Biochemist: A loop tryptophan stands out in this site on an Immunity protein 35 domain-containing protein from Streptomyces. Its partner here is an 88-residue minibinder.

Target: MADGFIQWYREDVTTAVFAEQAEIFSEFGIKLIHPNRNAAVVLDIEGDDVLMSQEELGVLIGRRFATLTFNWWLTPDTNVIDTYEAVPVGRETQTLWLDGLCPDEVQRVESAVMAAATRLPVPTRAVIVDRRGISDPDAWDSVALWDGTGVPLLPDKVLAPDPIAERIRRSAPGLRKEDAGGGGLSLLVPRHDPAA

Starting binder: EIRISIKGPGEPDRKIELIVDLDDDGNITTITVTVDGKTYTFTYEELEDIANIPELSDDEAEFIINLVREIAELDPTKRRAKSTFINR

Co-folded model of the target and the binder:
Amino acid sequence: MADGFIQWYREDVTTAVFAEQAEIFSEFGIKLIHPNRNAAVVLDIEGDDVLMSQEELGVLIGRRFATLTFNWWLTPDTNVIDTYEAVPVGRETQTLWLDGLCPDEVQRVESAVMAAATRLPVPTRAVIVDRRGISDPDAWDSVALWDGTGVPLLPDKVLAPDPIAERIRRSAPGLRKEDAGGGGLSLLVPRHDPAA
Amino acid sequence: EIRISIKGPGEPDRKIELIVDLDDDGNITTITVTVDGKTYTFTYEELEDIANIPELSDDEAEFIINLVREIAELDPTKRRAKSTFINR
């Protein structure tokens, strides 16, 4: 069974936006550059490491290659796999896999993504947190990527612009809007259900 | 070969499969597009004919054509490093 993930739906990610994202993640102690290898670690189709500079990886992202798989490092031995995918009409997804992280590390990655989604100059369509990996990340595409209504399961957290968040809330009545939202983004969390 | 799964607008299950075959010198020999259960095959010289696939929107065709051009322009020695286009 896969462990949890963060599914991040975006628009207009450029080389410069990716560099700014890396700076924001670095504020949370999450590094693109592996501390001992002095390079970004990208995976090829066979799962072998390909080392490149941050600048080289940023160029690939800016060219909108369809899929790139690479790492974010919390320590030299603790990583998050990031699967980046460009899609038609200027949209992108990133699946950040939370496998092997302790709760504090999961929270740190969540906080970094939420900060990036709030601070970056290009739109975030949604951040979906599923800490247990009980949904398929791609099942969120309907509501978050393509403006449909399909919500596969109750997530642990959603951050999205108000129109998308309302569409998700309508399709998932187990979610409530958290009072501390702002900046045109709404935070959705599960309702406390006393029957549980 | 380089295999890329491309998500189409408006459907969560709609996927377009692109396969780009290369010879030993790194030149594109065959481009295969599978969409809605139908498979279309092109040479690199026929690249613009991808726009004639009736199952593709104009945006999807343009995305695929540009992606194949990007692959063709890659340094052959760097193509393995960049073949992470294929999701594991």
């Amino acid at each position: 069974m896969a462990d949890g993930f963060i599914q991040w739906y975006r628009e207009d990610v450029t080389t410069a936006v990716f560099a700014e994202q890396a700076e924001i993640f670095s504020e949370f102690g999450i590094k693109l550059i592996h501390p001992n290898r002095n390079a970004a670690v990208v995976l090829d189709i066979e799962g072998d490491d390909v080392l490149m500079s941050q600048e080289e990886l940023g160029v690939l992202i800016g060219r909108r290659f369809a899929t790139l798989t690479f790492n974010w490092w919390l320590t030299p031995d603790t990583n998050v796999i990031d699967t980046y995918e460009a899609v038609p009409v200027g949209r992108e997804t990133q699946t950040l896999w939370l496998d092997g992280l302790c709760p504090d590390e999961v929270q740190r990655v969540e906080s970094a993504v939420m900060a990036a989604a709030t601070r970056l100059p290009v739109p975030t369509r949604a951040v979906i947190v599923d800490r247990r990996g009980i949904s398929d990340p791609d099942a969120w595409d309907s509501v978050a990527l393509w403006d449909g209504t399909g919500v596969p399961l109750l997530p642990d957290k959603v951050l999205a612009p108000d129109p998308i968040a309302e569409r998700i809330r309508r399709s998932a009545p187990g979610l409530r809007k958290e009072d501390a939202g702002g900046g045109g983004l709404s935070l959705l969390v599960p309702r406390h259900d006393p029957a549980a | 070969e380089i295999r890329i799964s491309i998500k189409g607008p408006g459907e969560p299950d709609r996927k377009i499969e692109l396969i780009v075959d290369l010879d030993d010198d790194g030149n594109i020999t065959t481009i295969t597009v599978t969409v809605d259960g139908k498979t279309y095959t092109f040479t690199y010289e026929e690249l613009e004919d991808i726009a004639n696939i009736p199952e593709l929107s104009d945006d999807e065709a343009e995305f695929i054509i540009n992606l194949v051009r990007e692959i063709a322009e890659l340094d052959p020695t760097k193509r393995r490093a960049k073949s992470t286009f294929i999701n594991r």

How do they meet?

Structural biologist: All the structures and outcomes here are computed predictions, untested by experiment. That tryptophan, target W146, lies against binder P9. The binder's first strand reaches an acidic patch, its second helix covers target F65 and A86 through V89, and its third helix meets target D44, V50 and F65. This design begins as the current lead.

Biochemist: The first round is I86A, at a loop isoleucine that grazes target T67. True or false: the variant is predicted to bind less tightly than the current lead.

Structural biologist: False; predicted binding is roughly equal. Alanine makes no lasting contact, and there was probably little to lose. The lead stands.

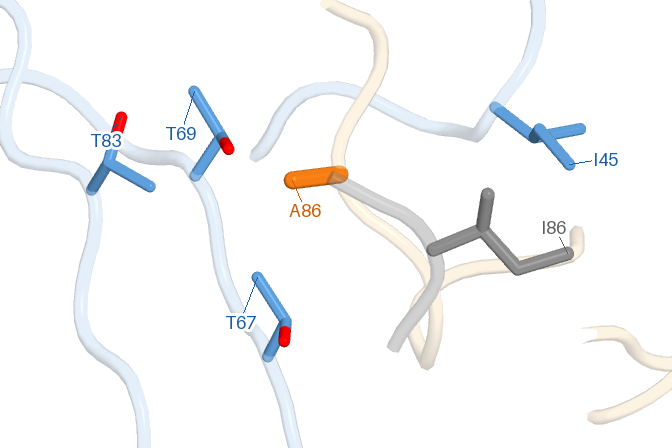
I86A beside target I45, T67, T69 and T83, with the old side chain gray, the new one orange and target residues blue. Throughout, dashed lines are the polar contacts of just the one model drawn; the discussion ignores those that don't recur across predictions.

Biochemist: Next come P9A and L67D. The loop proline rests on target W146, and the leucine in helix 2 skims target F65 and A66. Would the pair likely compromise the binder's hold?

Structural biologist: Unlikely; the hold is predicted to tighten, and this becomes the current lead. A9 still rests on target W146, while D67 hydrogen-bonds to the backbone of target A66. The binder shifts, bringing its F63, S83 and R88 against target A66, I45 and W97, respectively. Aspartate may suit an exposed backbone better than leucine does, but neither substitution can be credited alone.

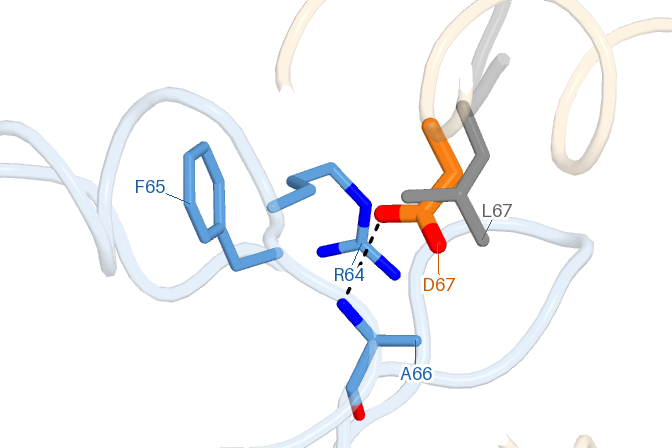
L67D with target R64, F65 and A66.

Biochemist: E1G replaces the first residue, which has no stable contact with the target. Would it make the binder better?

Structural biologist: Probably not; it looks unchanged. Glycine brushes target I45, and binder D67 settles against target A66. The terminus seems to contribute little, and the substitution is dropped.

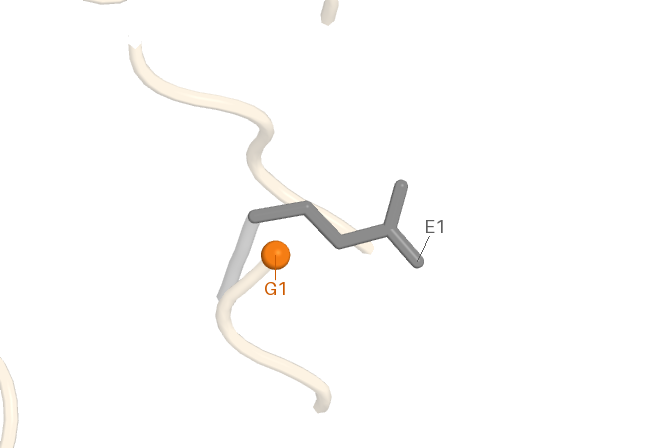
E1G, with no target residue near enough to draw.

Biochemist: Loop residue G8 lightly touches target W146. Would G8L be a gain or a loss for binding?

Structural biologist: Neither one, as modelled, so glycine stays. Leucine also only grazes the tryptophan, suggesting that its extra bulk goes unused. Binder I6 gains target A66, while K7 loses its packing against target V87.

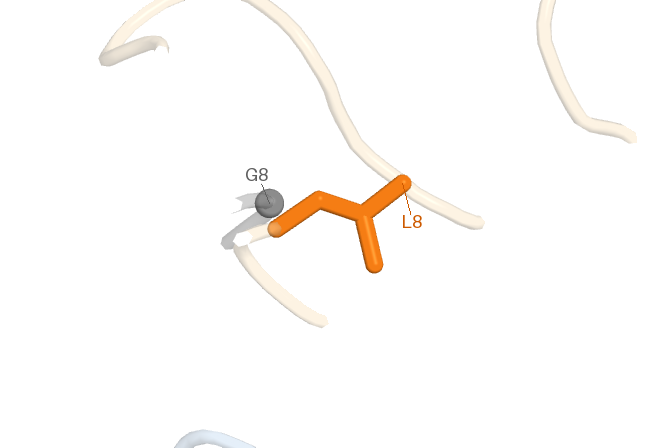
G8L, with no target residue close enough to show.

Biochemist: K82, in helix 3, lies against target F65 and has a backbone hydrogen bond with target T67. How does K82V affect the thermodynamic favourability of binding?

Structural biologist: It goes up greatly in the prediction, making this the current lead. Valine keeps the F65 contact without the hydrogen bond. Binder I71 also joins target F65, and A81 meets target V50. A compact nonpolar side chain probably fits beside that aromatic ring better than a long, charged one.

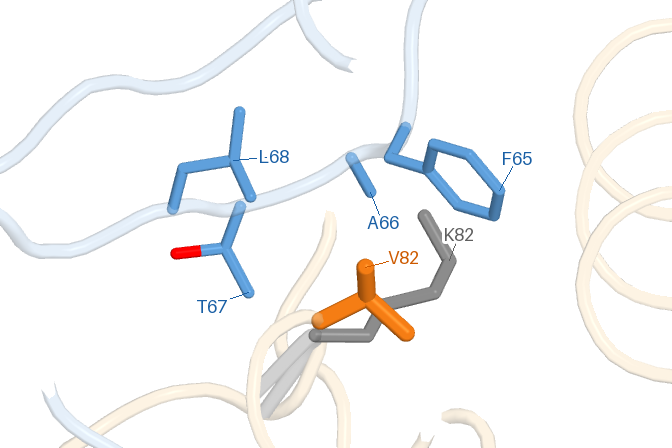
K82V with target F65, A66, T67 and L68.

Biochemist: Now K15L with A81E. K15, in strand 2, just reaches target D138, and A81, in helix 3, sits on target V50. Does the variant gain or lose predicted affinity?

Structural biologist: It loses a great deal of predicted affinity and is discarded. Neither new residue holds a contact, and the binder shifts. Despite new contacts with target A66, I45 and M52, binder K7 loses its packing on target D141, and F63 and D67 lose their interactions with target A66. Glutamate plausibly suits a hydrophobic valine neighbour poorly, though removing the lysine's charge may also hurt.

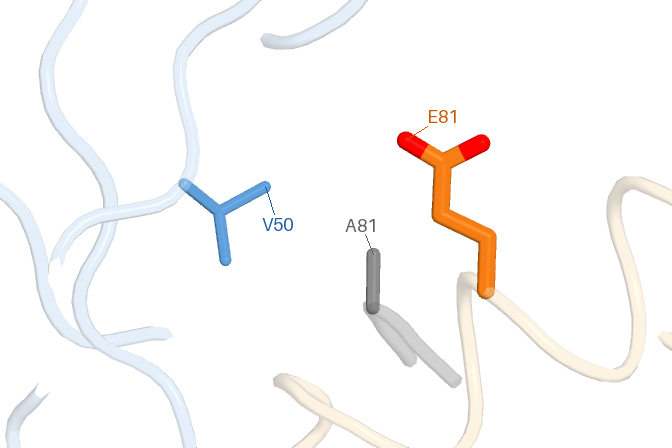
A81E with target V50, the old binder laid onto the new pose.

Biochemist: K15R changes that same lysine at the edge of target D138. True or false: this variant is expected to bind less tightly than the current lead.

Structural biologist: False; it is predicted to bind more tightly and takes the lead. Arginine forms salt bridges with target E85 and D138. Its longer reach and broad charged group probably let it span these acids.

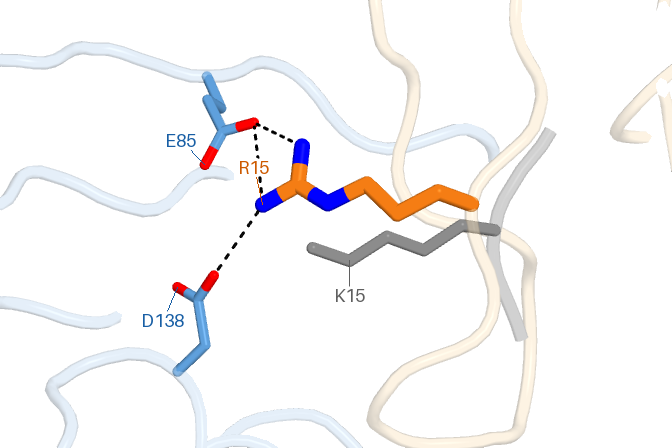
K15R with target E85 and D138.

Biochemist: E11V comes with V82Y. Loop residue E11 grazes target W146, and V82 presses on target F65. Would they likely compromise the hold?

Structural biologist: Yes, the predicted hold is far weaker, so neither is kept. V11 still only grazes the tryptophan. Y82 lies against target L68 instead of F65, and binder I71 loses target F65 too. Tyrosine may be too large for that cluster, although its effect is not isolated.

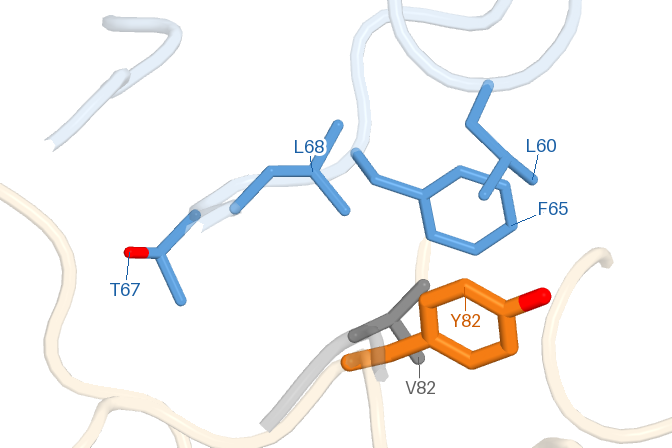
V82Y with target L60, F65, T67 and L68.

Biochemist: E70, in helix 2, contacts target R63 and F65 and forms a salt bridge with that arginine. Would E70N improve the binder?

Structural biologist: Probably not; it looks unchanged, and the lead stays. Asparagine keeps both neighbours and hydrogen-bonds to the backbone of target R63. Binder D67 loses its hydrogen bond, while K7, T84 and F85 gain packing. These changes may offset the missing salt bridge.

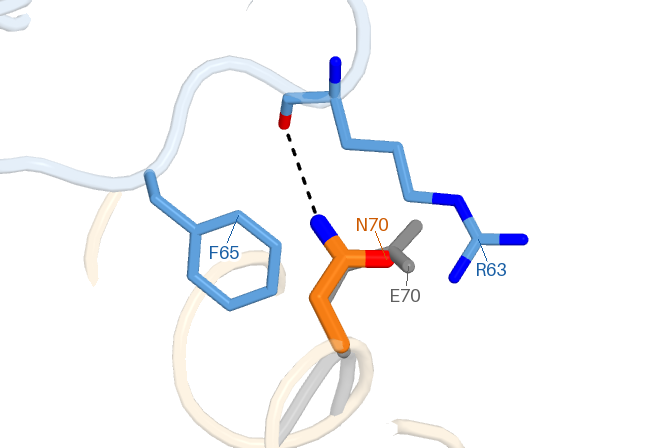
E70N with target R63 and F65.

Biochemist: N66, on the same helix, has only glancing contact with target R63. Is N66Y a gain or a loss for binding?

Structural biologist: Neither, by prediction, so it is set aside. Tyrosine hydrogen-bonds to the backbone of target R63, and binder I4 meets target T67, but E70 stops packing against that arginine. It looks like an even trade.

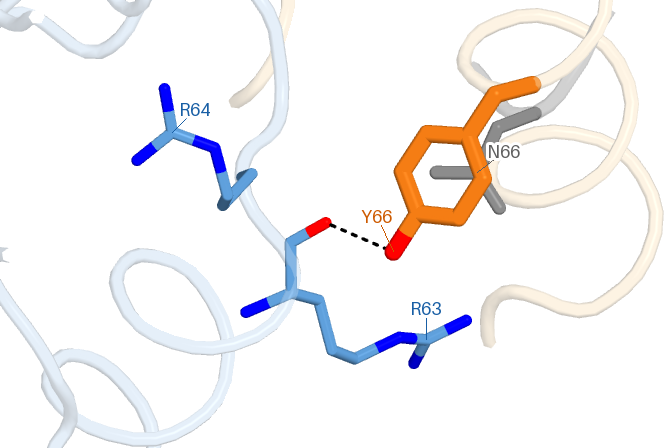
N66Y with target R63 and R64.

Biochemist: R80, in helix 3, lies against target D44 in a salt bridge. What does R80S do to the favourability of binding?

Structural biologist: It is essentially unaffected in the model, and arginine stays. Serine merely brushes target D44, I45 and V50, while binder T84 gains target T67. The bridge may be worth little because water competes for both charges.

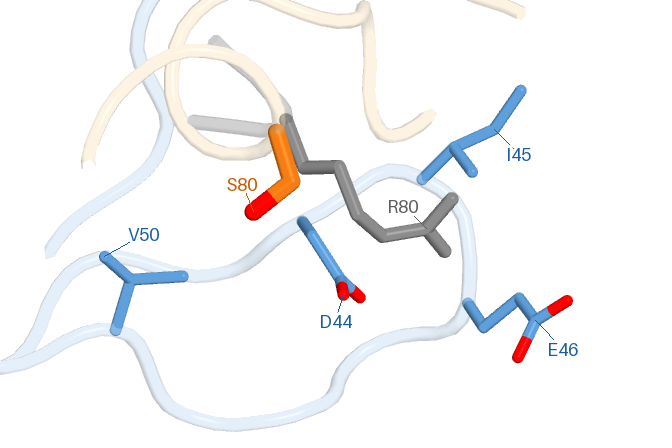
R80S with target D44, I45, E46 and V50.

Biochemist: E11D shortens the loop glutamate that skims target W146. Is affinity expected to rise or fall against the current lead?

Structural biologist: Neither; computed affinity is conserved, and the lead is unchanged. Aspartate skims the same ring, and binder P12 picks up target D141. Keeping the charge at a loose contact probably alters little.

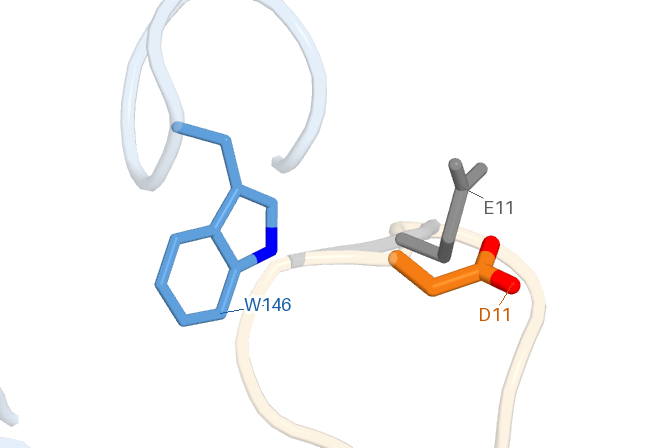
E11D with target W146.

Biochemist: I6, in strand 1, nestles against target A66 and P88. True or false: I6P is predicted to bind less tightly than the current lead.

Structural biologist: True, far less tightly in the prediction, so isoleucine stays. Proline has no stable contact, and binder K7, P12 and E60 lose packing against target D141, S142 and P88, respectively. New contacts with target R63 and L60 do not compensate. Proline lacks a backbone amide hydrogen, so it may distort the strand as well as removing hydrophobic contact.

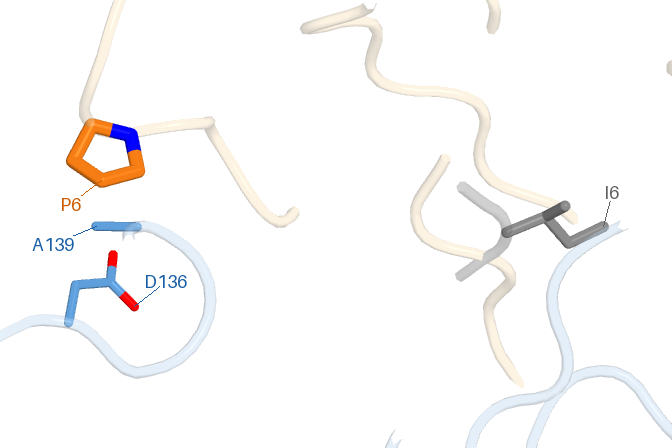
I6P with target D136 and A139, the old binder laid onto the new pose.

Biochemist: Loop residue F85 lies across target L43, E46, G47 and T69. Would F85W likely loosen the hold?

Structural biologist: Unlikely; the modelled hold stays about the same, as does the lead. Tryptophan keeps target L43, G47 and T69 and exchanges E46 for I81. This surface seems to accept a larger ring without rewarding it.

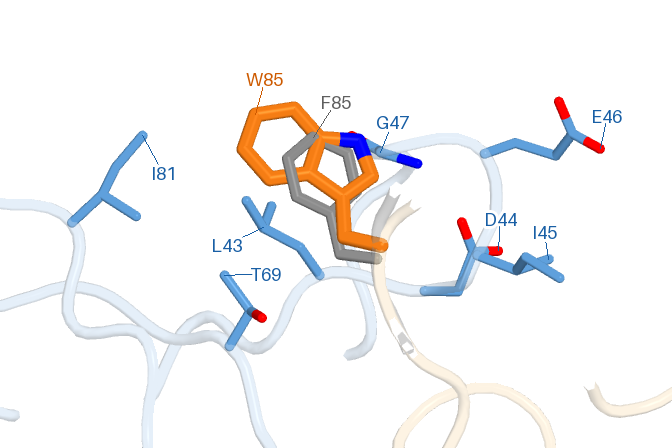
F85W with target L43, D44, I45, E46, G47, T69 and I81.

Biochemist: I4, in strand 1, lightly touches target A66 and T67. Would I4S make a better binder?

Structural biologist: Probably not; it looks equivalent and is not carried forward. Serine grazes target A66. Binder T84 gains a hydrogen bond to target T67, while S83 loses target I45. Position 4 appears peripheral to the interface.

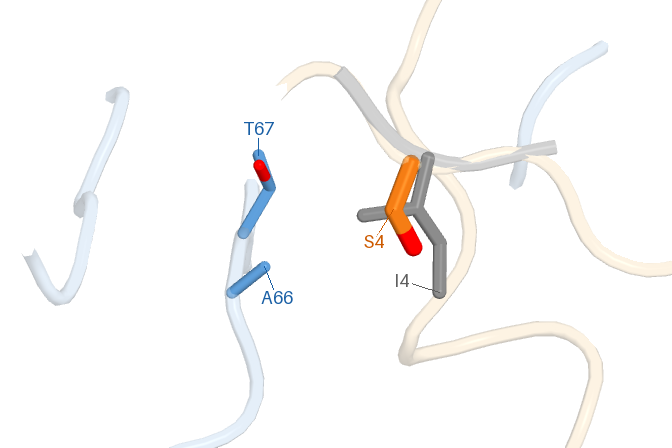
I4S with target A66 and T67.

Biochemist: This round pairs E70L with K78P. E70 has its salt bridge to target R63 and contact with F65, while K78, in helix 3, leans on target M52. A gain or a loss?

Structural biologist: Neither one is predicted, and the lead holds. Leucine still lies against target R63 and F65, and proline just brushes target V50 and M52. Contacts reshuffle elsewhere, with binder I4 replacing L74 at target F65 and D67 losing its hydrogen bond. Together with E70N, this suggests that the charge at position 70 is dispensable.

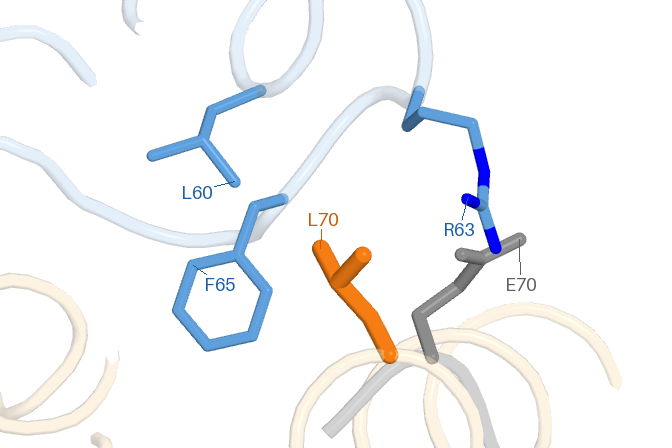
E70L with target L60, R63 and F65.

Biochemist: Loop residue D13 makes no persistent target contact. How does D13P affect the favourability of binding?

Structural biologist: It goes up in the model, and this becomes the current lead. Proline sits against target D141 and S142. Binder E11 now rests on target S142 and W146 and hydrogen-bonds to that serine, although P12 leaves it, and I6 and E60 leave target P88. Proline may steady the loop while removing a negative charge near an acidic surface.

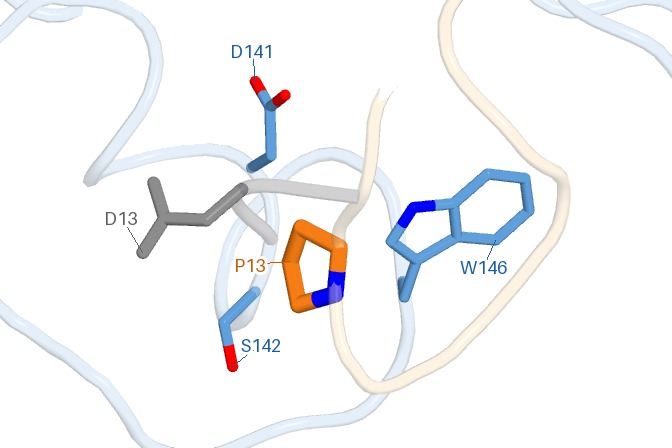
D13P with target D141, S142 and W146, the old binder laid onto the new pose.

Biochemist: Take R3Q with F85L. R3, in strand 1, contacts target I45, and F85 covers target E46, G47 and T69. Is predicted affinity gained or lost?

Structural biologist: Neither; predicted affinity is conserved, so the pair is left out. Glutamine keeps target I45, and leucine keeps target E46 and T69. Binder E11 loses contacts around target W146, while I6, K7 and A9 gain packing. The smaller side chains apparently cover enough of the same surface.

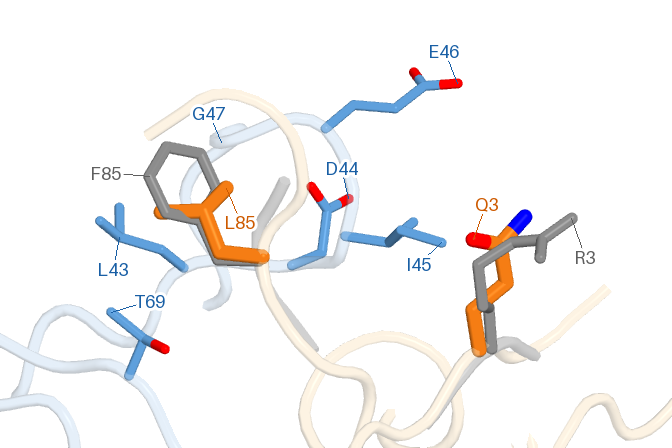
F85L and R3Q with target L43, D44, I45, E46, G47 and T69.

Biochemist: Which design ranks best overall?

Structural biologist: The one carrying P9A, D13P, K15R, L67D and K82V. It ranks far above the start, and its interface is predicted with confidence.

Final binder: EIRISIKGAGEPPRRIELIVDLDDDGNITTITVTVDGKTYTFTYEELEDIANIPELSDDEAEFIINDVREIAELDPTKRRAVSTFINR

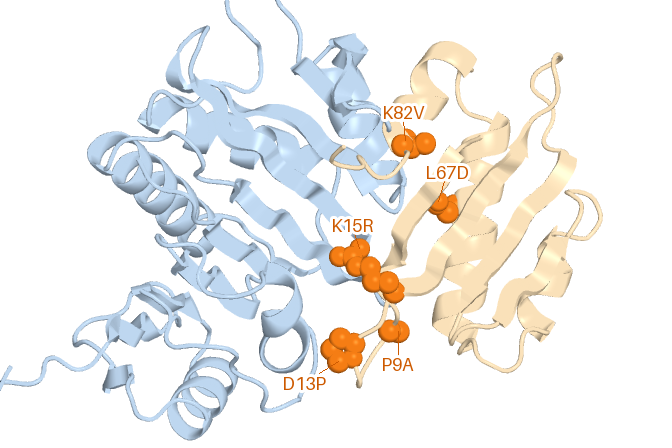
The final complex, with the target pale blue, the binder pale orange and side chains that differ from the start as orange spheres.

Biochemist: So what does this target want from a binder?

Structural biologist: The predictions favor a hydrophobic cluster around target F65, with a compact valine at binder position 82 alongside I71 and L74. Nearby, they favor a small A81 against target V50, I6 against target A66, and aromatic F63 across target A66 and A86 through P88. Binder D67 can hydrogen-bond to the target backbone there, though its benefit is seen only together with P9A.

At target E85, D138 and D141, they favor positive side chains, with lysine at binder position 7 and arginine at 15, plus proline at loop position 13 against target D141 and S142. Binder positions 4, 70, 80 and 85 tolerate the alternatives tried.

They argue against proline in the strand at position 6. Less certainly, because those substitutions come in pairs, they also argue against a bulky ring at 82, an acid at 81 and losing the positive charge at 15.